Design review of a minibinder against a Clostridiaceae core-binding (CB) domain-containing protein

Target sequence: MGRCLWMKKIKDPKLFQKIKSFLTEYLPIIRRKSNNTIDAYKIAINLCLTYIKQSKNVALSEIRNEDFNQADIISFLNWLEQDRANSINTRNQRLVDIRQFCKYLMSSDILSYAEYAMIQQITKKANLKTDDIVFLSI

Starting binder sequence: MAEDEDETALEALFVALDAFLNGNVSFESIKGLLPYLPKENRDIFEFFLNFFSPTKKKKKKKKKKKKKK

Structure prediction before any mutation:
């Protein structure tokens, strides 16, 4: 007497397991990141999942590791600037956070190294203003 | 075998989270599912419940700087 409720399958349950382990084990225990840093990663990943759902018109359960690819991440970063009004600095920070997450997926055998290498090639945007001013003269 | 119920509960949570993300249900309605989840997988369900919770004006910080058990 099996139960088959809505026939919806989670296409990539390991992806979601790794999202949790990244934020609750890897970042705080292995990398010893601060809570503020971990929260920033959480926000970046949440926004990326939201973008994937929206842009591909898919349910959350349909998101796969293959959705973390160079072209989709570039489109996500553009969406952050255009639709979320993120500054270039915020966009660049989101890129850094997503690249670290993708590295974790690759090291966990979830994401292929080839796709990770493509994602690593995505560059930060330079500020159009002068970047010569340094206030923190510590 | 014994894992079928865990997968079904996780699927139900993801369906509910997806409905919330689409604006079809309230977060409080999803939160009410938590007591009915298998205890063995409750941590992952709580994680995603919190992961997708509204963040615009939530939590001025965490309140759980507790020691381990």
């Amino acid at each position: 007497m099996g139960r088959c409720l809505w026939m919806k399958k989670i296409k990539d349950p390991k992806l979601f397991q790794k999202i949790k382990s990244f934020l609750t084990e890897y970042l705080p225990i292995i990398r010893r990141k601060s809570n503020n840093t971990i929260d920033a990663y959480k926000i970046a990943i949440n926004l990326c999942l939201t973008y994937i759902k929206q842009s591909k018109n898919v349910a959350l359960s349909e998101i796969r590791n293959e959705d973390f690819n160079q072209a989709d991440i570039i489109s996500f970063l553009n969406w952050l600037e255009q639709d979320r009004a993120n500054s270039i600095n915020t966009r660049n920070q989101r890129l850094v956070d997503i690249r670290q997450f993708c590295k974790y997926l690759m090291s966990s055998d979830i994401l292929s190294y080839a796709e990770y290498a493509m994602i690593q090639q995505i560059t930060k945007k330079a500020n159009l203003k002068t970047d010569d001013i340094v206030f923190l003269s510590i | 075998m014994a894992e079928d119920e865990d997968e079904t509960a996780l699927e139900a949570l993801f369906v509910a989270l997806d409905a919330f993300l689409n604006g079809n249900v309230s977060f409080e309605s999803i939160k009410g599912l938590l007591p009915y989840l298998p205890k063995e997988n409750r941590d992952i369900f709580e994680f995603f419940l919190n992961f997708f919770s509204p963040t615009k004006k939530k939590k001025k910080k965490k309140k759980k700087k507790k020691k381990k058990k």

Every structure and every effect on binding described here was computed, and none was measured in an experiment.

1. According to the prediction, E11A made the starting binder better at holding the target. In the binder's first helix, E11 had rested against target I10, whereas alanine only grazed I10 and K8. Removing a charge beside a hydrophobic residue may have helped, as may a new salt bridge between binder D43 and target K20. This variant became the template for further edits.

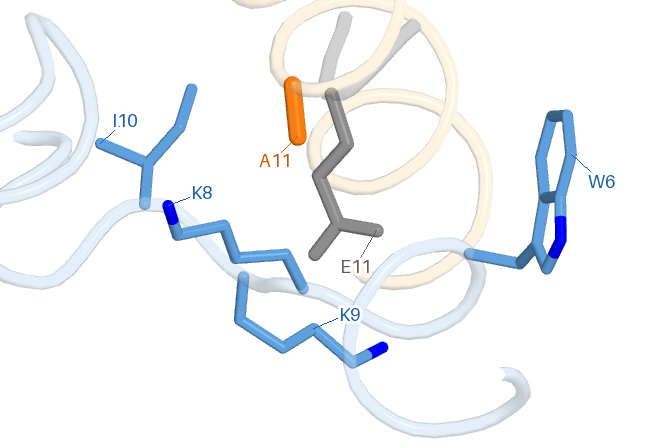
Binder edit E11A near target K8 and I10, with the old side chain gray, the new one orange and target residues blue. Here and below, any dashes link polar atoms that lie close in one sampled model; the text counts only contacts that most of the models share.

2. As for E7L with L21Y, the binder ended up with better predicted binding than the template. Both first-helix positions kept their partners: target P13 for L7 and target K53 for Y21. Leucine plausibly suited the nonpolar proline ring better than glutamate, though neither edit was tested alone. Binder L10 also gained contact with target F16, while binder D18 lost its hydrogen bond to the target's L60 backbone. Both edits were kept.

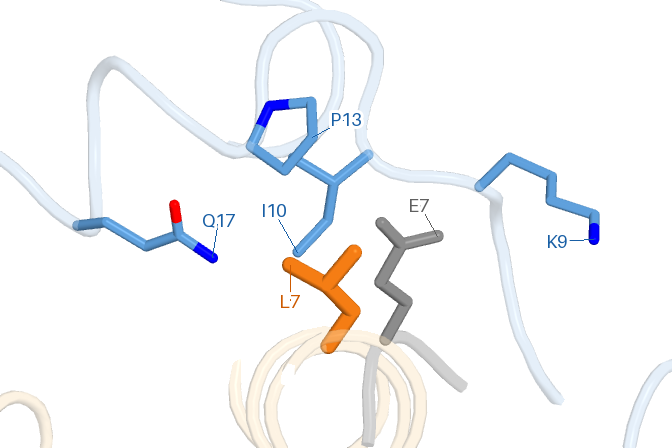
Binder edit E7L beside target I10, P13 and Q17.

3. After F14M and F51Q, computed binding was far worse than the template's. Binder F14, in the first helix, had lain against target I10, F16, L60 and S61. Binder F51, in the third, had met target I19, L23, K42, I45, N46 and L49. The variant could not be placed reliably on the target. Polar glutamine was probably a poor match for that largely hydrophobic patch, but F14M may have shared the blame. Neither edit was kept.

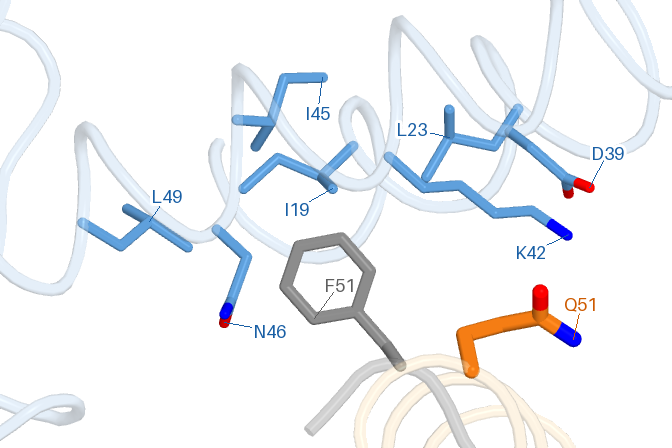
Binder edit F51Q among target I19, L23, K42, I45, N46 and L49.

4. The variant with I44W, F51L and K57E was expected to bind more avidly than the template. In the binder's third helix, I44 had only brushed target K20, but tryptophan spread across F16, Q17 and K20. Binder L51 covered less than phenylalanine had, retaining target K42 and a backbone hydrogen bond to target N46. In the following loop, where K57 had lacked a steady partner, E57 met target L47 and formed a salt bridge with target R84. Their contributions could not be separated, and all three edits entered the template.

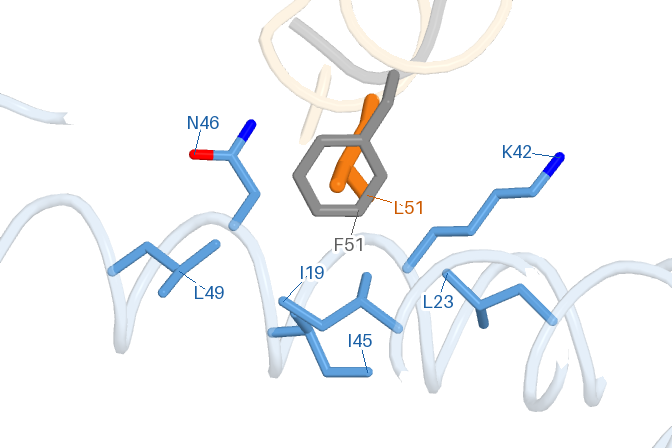
Binder edit F51L with target I19, L23, K42, I45 and N46.

5. Following E46S and T55V, the modelled complex was more stable than the template's. Binder position 46, in the third helix, made no lasting target contact with either residue. In the loop, valine settled against target I43, N46 and L47, where threonine had found no steady hold, and binder N50 gained a hydrogen bond to target K42. The added hydrophobic contact was a plausible cause, though not an isolated one. Both edits were carried forward.

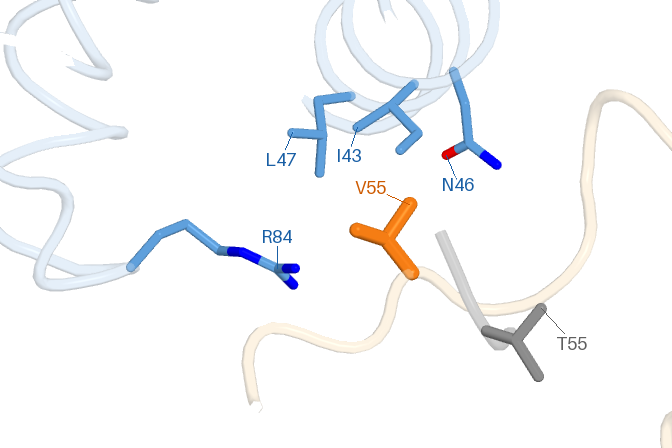
Binder edit T55V beside target I43, N46, L47 and R84.

6. Given V15N and Y21H, the model expected greatly diminished binding. In the binder's first helix, V15 had skimmed target M7; asparagine sat against it and hydrogen-bonded to the target's K8 backbone. Binder H21 still met target K53. However, binder L10 and W44 both lost target F16, and binder F48 lost target I19, suggesting that the new polar contact did not repay the hydrophobic losses. The template was unchanged.

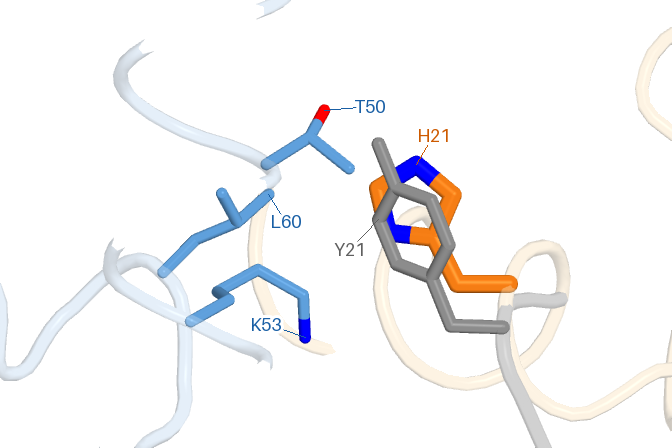
Binder edit Y21H near target T50, K53 and L60.

7. L51M alone, according to the prediction, made the binder much worse at holding the target. Methionine kept leucine's contacts with target K42, I45 and N46 and extended to I19 and L23. Meanwhile, binder D18 lost its hold on target A59 and the L60 backbone, and binder V55 left target N46. The longer, more flexible side chain may have reached further at the expense of the fit elsewhere. Leucine stayed.

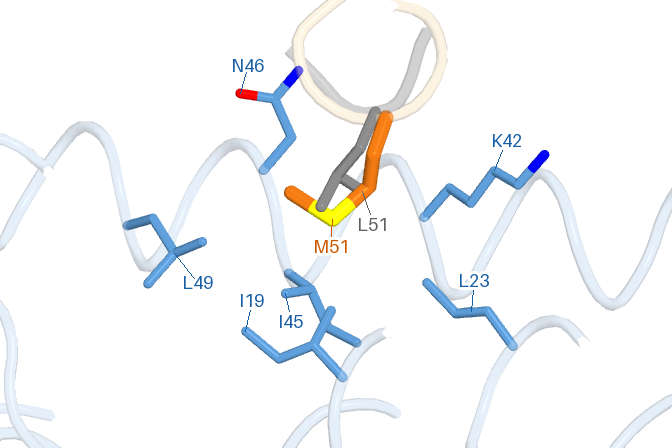
Binder edit L51M among target I19, L23, K42, I45 and N46.

8. With F14M, D43F and P54I, the binder ended up with far worse predicted binding. Binder M14 lost target I10. In the third helix, F43 lay against target K20, L23 and T24 but gave up aspartate's salt bridge to K20. In the loop, I54 reached target I43, where proline had had no steady partner. The binder also shifted on the target, so the added hydrophobic surface apparently could not offset the disruption. All three edits were dropped.

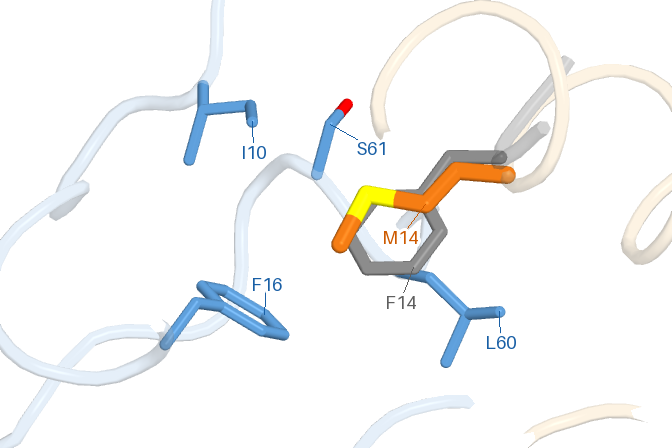
Binder edit F14M with target I10, F16, L60 and S61.

9. Computed binding after L10M and D43F was much poorer than the template's. In the binder's first helix, M10 touched target I10 and F16 as leucine had, while F43 again replaced the salt bridge to target K20 with simple packing. Binder W44 lost target F16 and Q17, and binder F48 lost target I19. Either edit could have loosened the third helix's hold, and neither was retained.

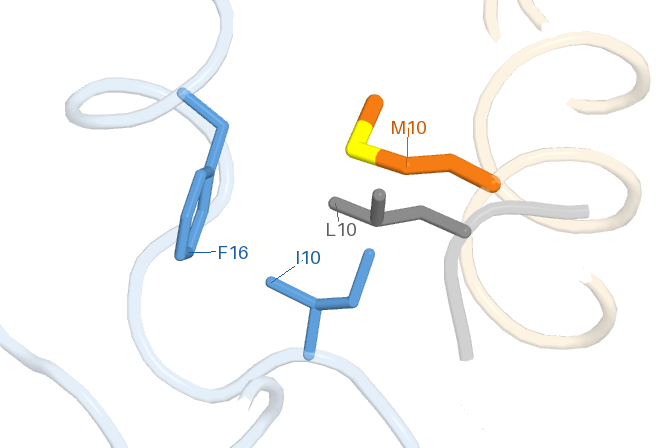
Binder edit L10M beside target I10 and F16.

10. The L10V and S53A variant was predicted to bind less avidly than the template. The shorter valine kept target I10 but no longer reached F16. Binder loop residue 53 retained its hydrogen bond to target N46, which relied on the backbone. Binder W44 also lost target F16, and binder F48 lost target I19 and K20. L10V seemed the likelier cause, but both edits were set aside.

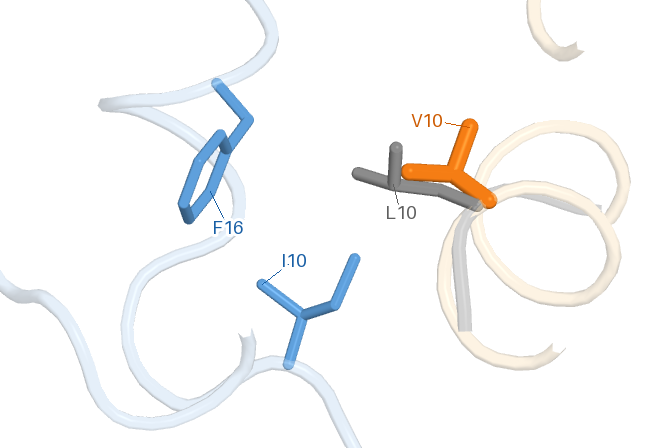
Binder edit L10V beside target I10 and F16.

11. Following Y21W and V55Y, the modelled complex was far less stable. Binder W21 extended from target K53 to T50 and Q54. Binder Y55 kept target I43 and L47, lost N46 and gained a backbone hydrogen bond to R84. Elsewhere, binder L10 parted from target F16, binder F48 from target I19, and binder D43 lost its salt bridge. The bulkier rings may have gained local contact while straining the wider interface. The template stood.

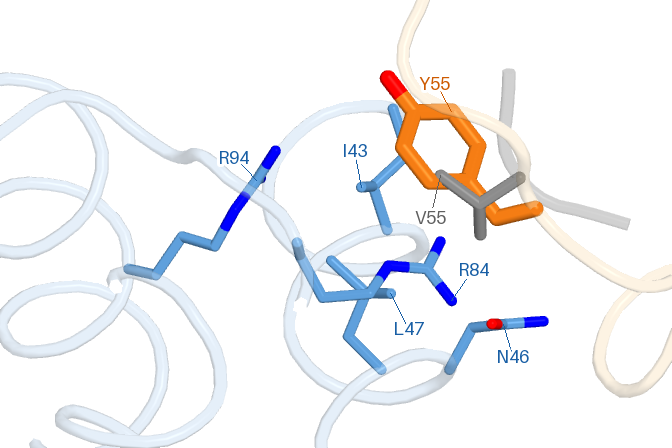
Binder edit V55Y near target I43, N46, L47 and R84.

12. Given V15A and L51M, the model expected sharply diminished binding. Binder A15 sat more firmly against target M7 than valine had, and binder M51 again reached target I19 and L23. Binder W44 lost target F16, while the binder's loop lost the S53 hydrogen bond to target N46 and the V55 contact with target I43. Its earlier result suggested that L51M could account for the decline. Both edits were discarded.

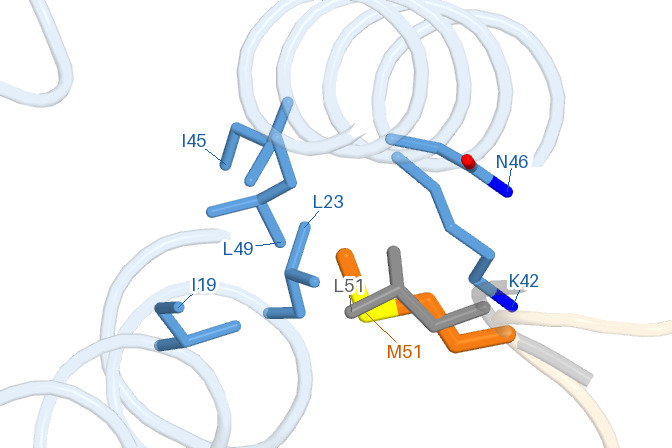
Binder edit L51M with target I19, L23, K42, I45 and N46.

13. According to the prediction, L10M, A12E and L51M together made the binder far worse at holding the target. Binder M10 lost target F16, and nearby E12 gave up alanine's faint touch on target M7. Binder M51 again spread to target I19 and L23, yet binder L17 left target L60, binder W44 left target F16, and the binder's D43 salt bridge disappeared. Broader contact at position 51 once more accompanied losses elsewhere, and no edit was kept.

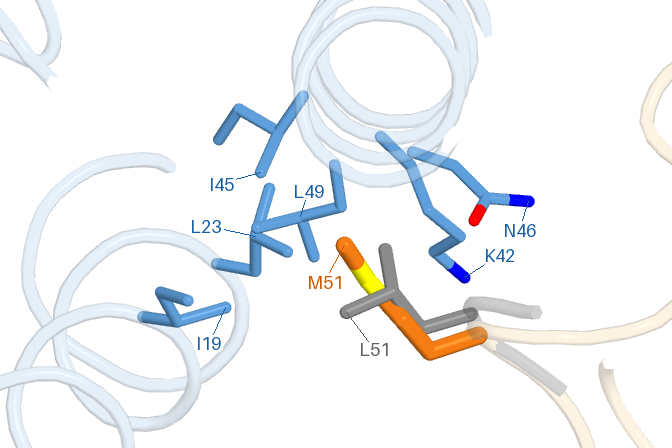
Binder edit L51M near target I19, L23, I45, N46 and L49.

14. As for T8E, F14M and P54I, the binder ended up binding much more poorly in the model. In its first helix, E8 leaned on target M7, which threonine had only grazed, and M14 kept all of phenylalanine's partners. Binder I54 reached target I43. The binder shifted, however, pulling its L10 off target I10 and F16 and its L17 off target L60. Variant 8 had also shifted, which pointed to the shared loss of the aromatic ring, the rigid proline or both. The template was retained.

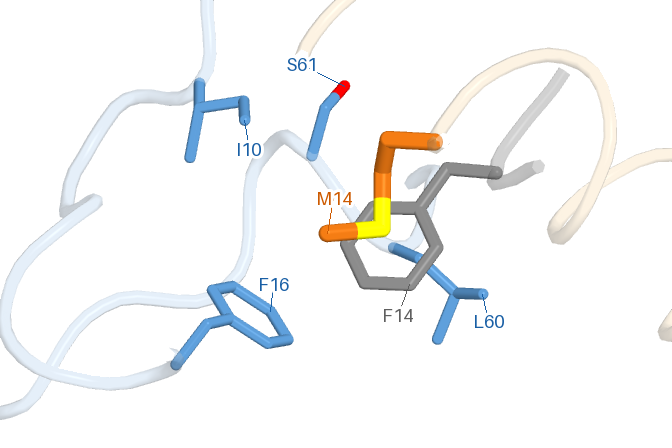
Binder edit F14M among target I10, F16, L60 and S61.

15. After L10M and K65R, predicted binding fell far below the template's. Position 65, in the binder's tail, had no stable target contact before or after, and M10 still met target I10 and F16. Binder W44, F48 and L51 lost target F16, I19 and K42, respectively. Methionine may have unsettled the packing around target F16, although its own contacts did not explain so large a drop. Neither edit was adopted.

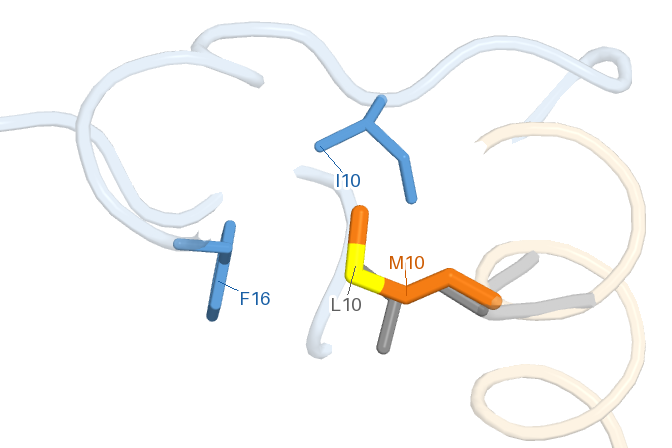
Binder edit L10M with target I10 and F16.

16. The T8E variant was expected to bind about as avidly as the template. Threonine and glutamate both merely brushed target M7, and no other contact changed. This peripheral position evidently tolerated a charge, making T8E an unlikely cause of the decline in variant 14. The template kept threonine.

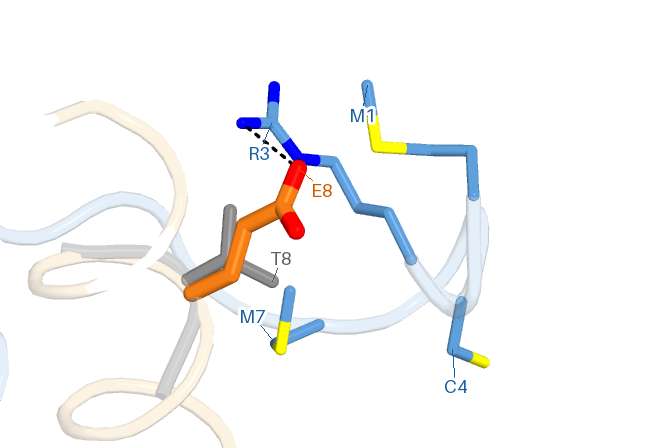
Binder edit T8E near target M1, R3, C4 and M7.

17. Following F14G and E57F, the complex was computed to be much less stable. Glycine removed the binder ring that had covered target I10, F16, L60 and S61, and may also have weakened the first helix. Phenylalanine could not replace binder E57's salt bridges, which in this template reached both target R84 and R94. No dependable bound arrangement emerged. Either loss might have sufficed, and both edits were rejected.

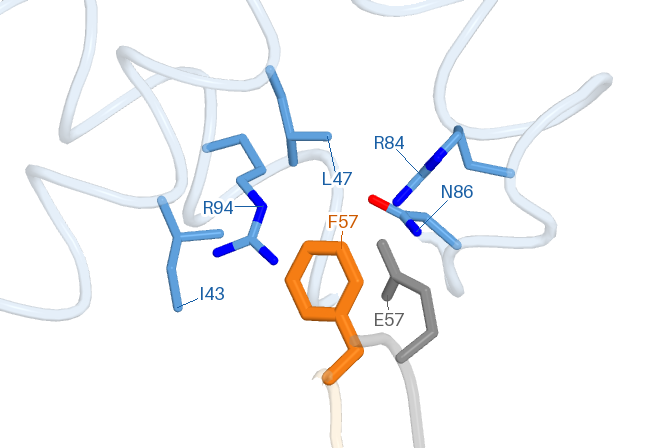
Binder edit E57F beside target L47, R84, N86 and R94.

18. Given W44Q and F52P, the model expected severely diminished binding. Binder W44 had covered target F16, Q17 and K20, and binder F52 had rested on target L49 and L60. Without them, the binder's position on the target was uncertain. Both edits removed large hydrophobic faces, and proline may also have distorted the end of the third helix. The template stayed as it was.

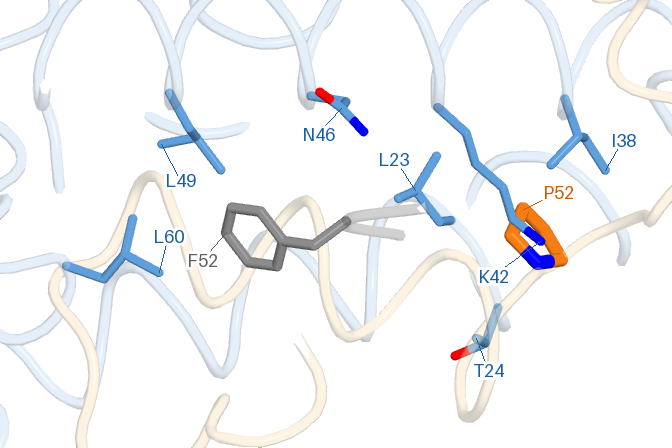
Binder edit F52P, with the variant laid onto the template's pose, near target K42, N46, L49 and L60.

19. M1H and L10Y, according to the prediction, left the binder much worse at holding the target. At the binder's N terminus, histidine lost methionine's glancing contact with target Q17. Binder Y10 only skimmed target I10 and missed F16, suggesting that tyrosine did not fit leucine's place. Binder Y21 gained hydrogen bonds to the target backbone at N46 and T50, but binder L17 lost target L60, and binder W44 lost target F16 and Q17. Neither edit was kept.

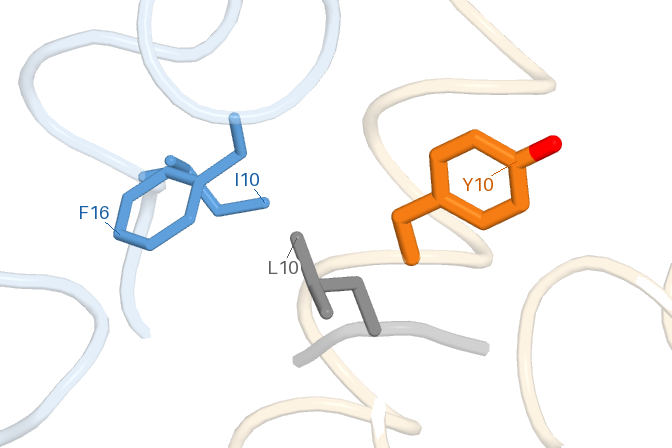
Binder edit L10Y beside target I10 and F16.

The best design was variant 5, which carried E7L, E11A, L21Y, I44W, E46S, F51L, T55V and K57E. Its interface was modelled with confidence, and its predicted binding was far better than the starting binder's.

Final binder sequence: MAEDEDLTALAALFVALDAFYNGNVSFESIKGLLPYLPKENRDWFSFFLNLFSPVKEKKKKKKKKKKKK

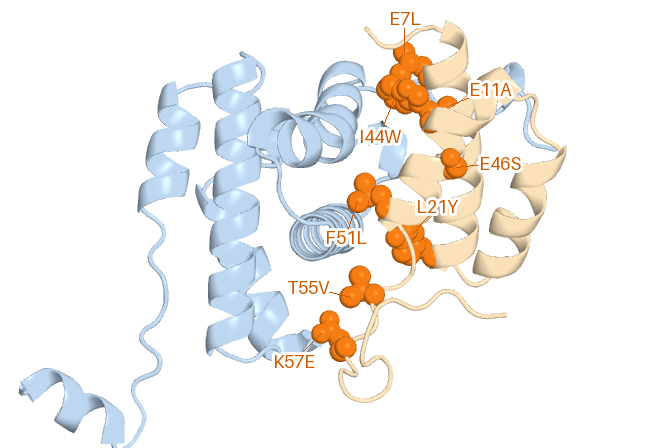
The whole final complex, with the target pale blue, the binder pale orange and side chains that differ from the start as orange spheres.

The predictions favored a closely fitted hydrophobic face built from two binder helices. On the first, L10 and F14 covered target I10 and F16, with F14 and L17 meeting target L60. Binder L7, a small A11 and Y21 flanked them. On the third, aromatic W44, F47 and F48 covered the target helix from F16 to T24, L51 met target K42 and I45, and F52 met target L49 and L60. In the binder's loop, a compact hydrophobic V55 suited target I43 and L47.

Around that face, the predictions favored acidic binder residues opposite the target's basic ones: D18 for target K53, D43 for target K20, and E57 for target R84 and R94. Hydrogen bonds ran from binder N50 to target K42 and from the binder backbone at 51 and 53 to target N46.

The clearest edit to avoid was L51M. The predictions also disfavored every variant that replaced binder L10 or F14, removed the charge of D43 or E57, replaced P54, enlarged Y21 and V55, or stripped the rings from W44 and F52, although those edits always came in combination. Overall, they favored preserving the packing around target F16 and the flanking salt bridges over adding local contact with a larger side chain.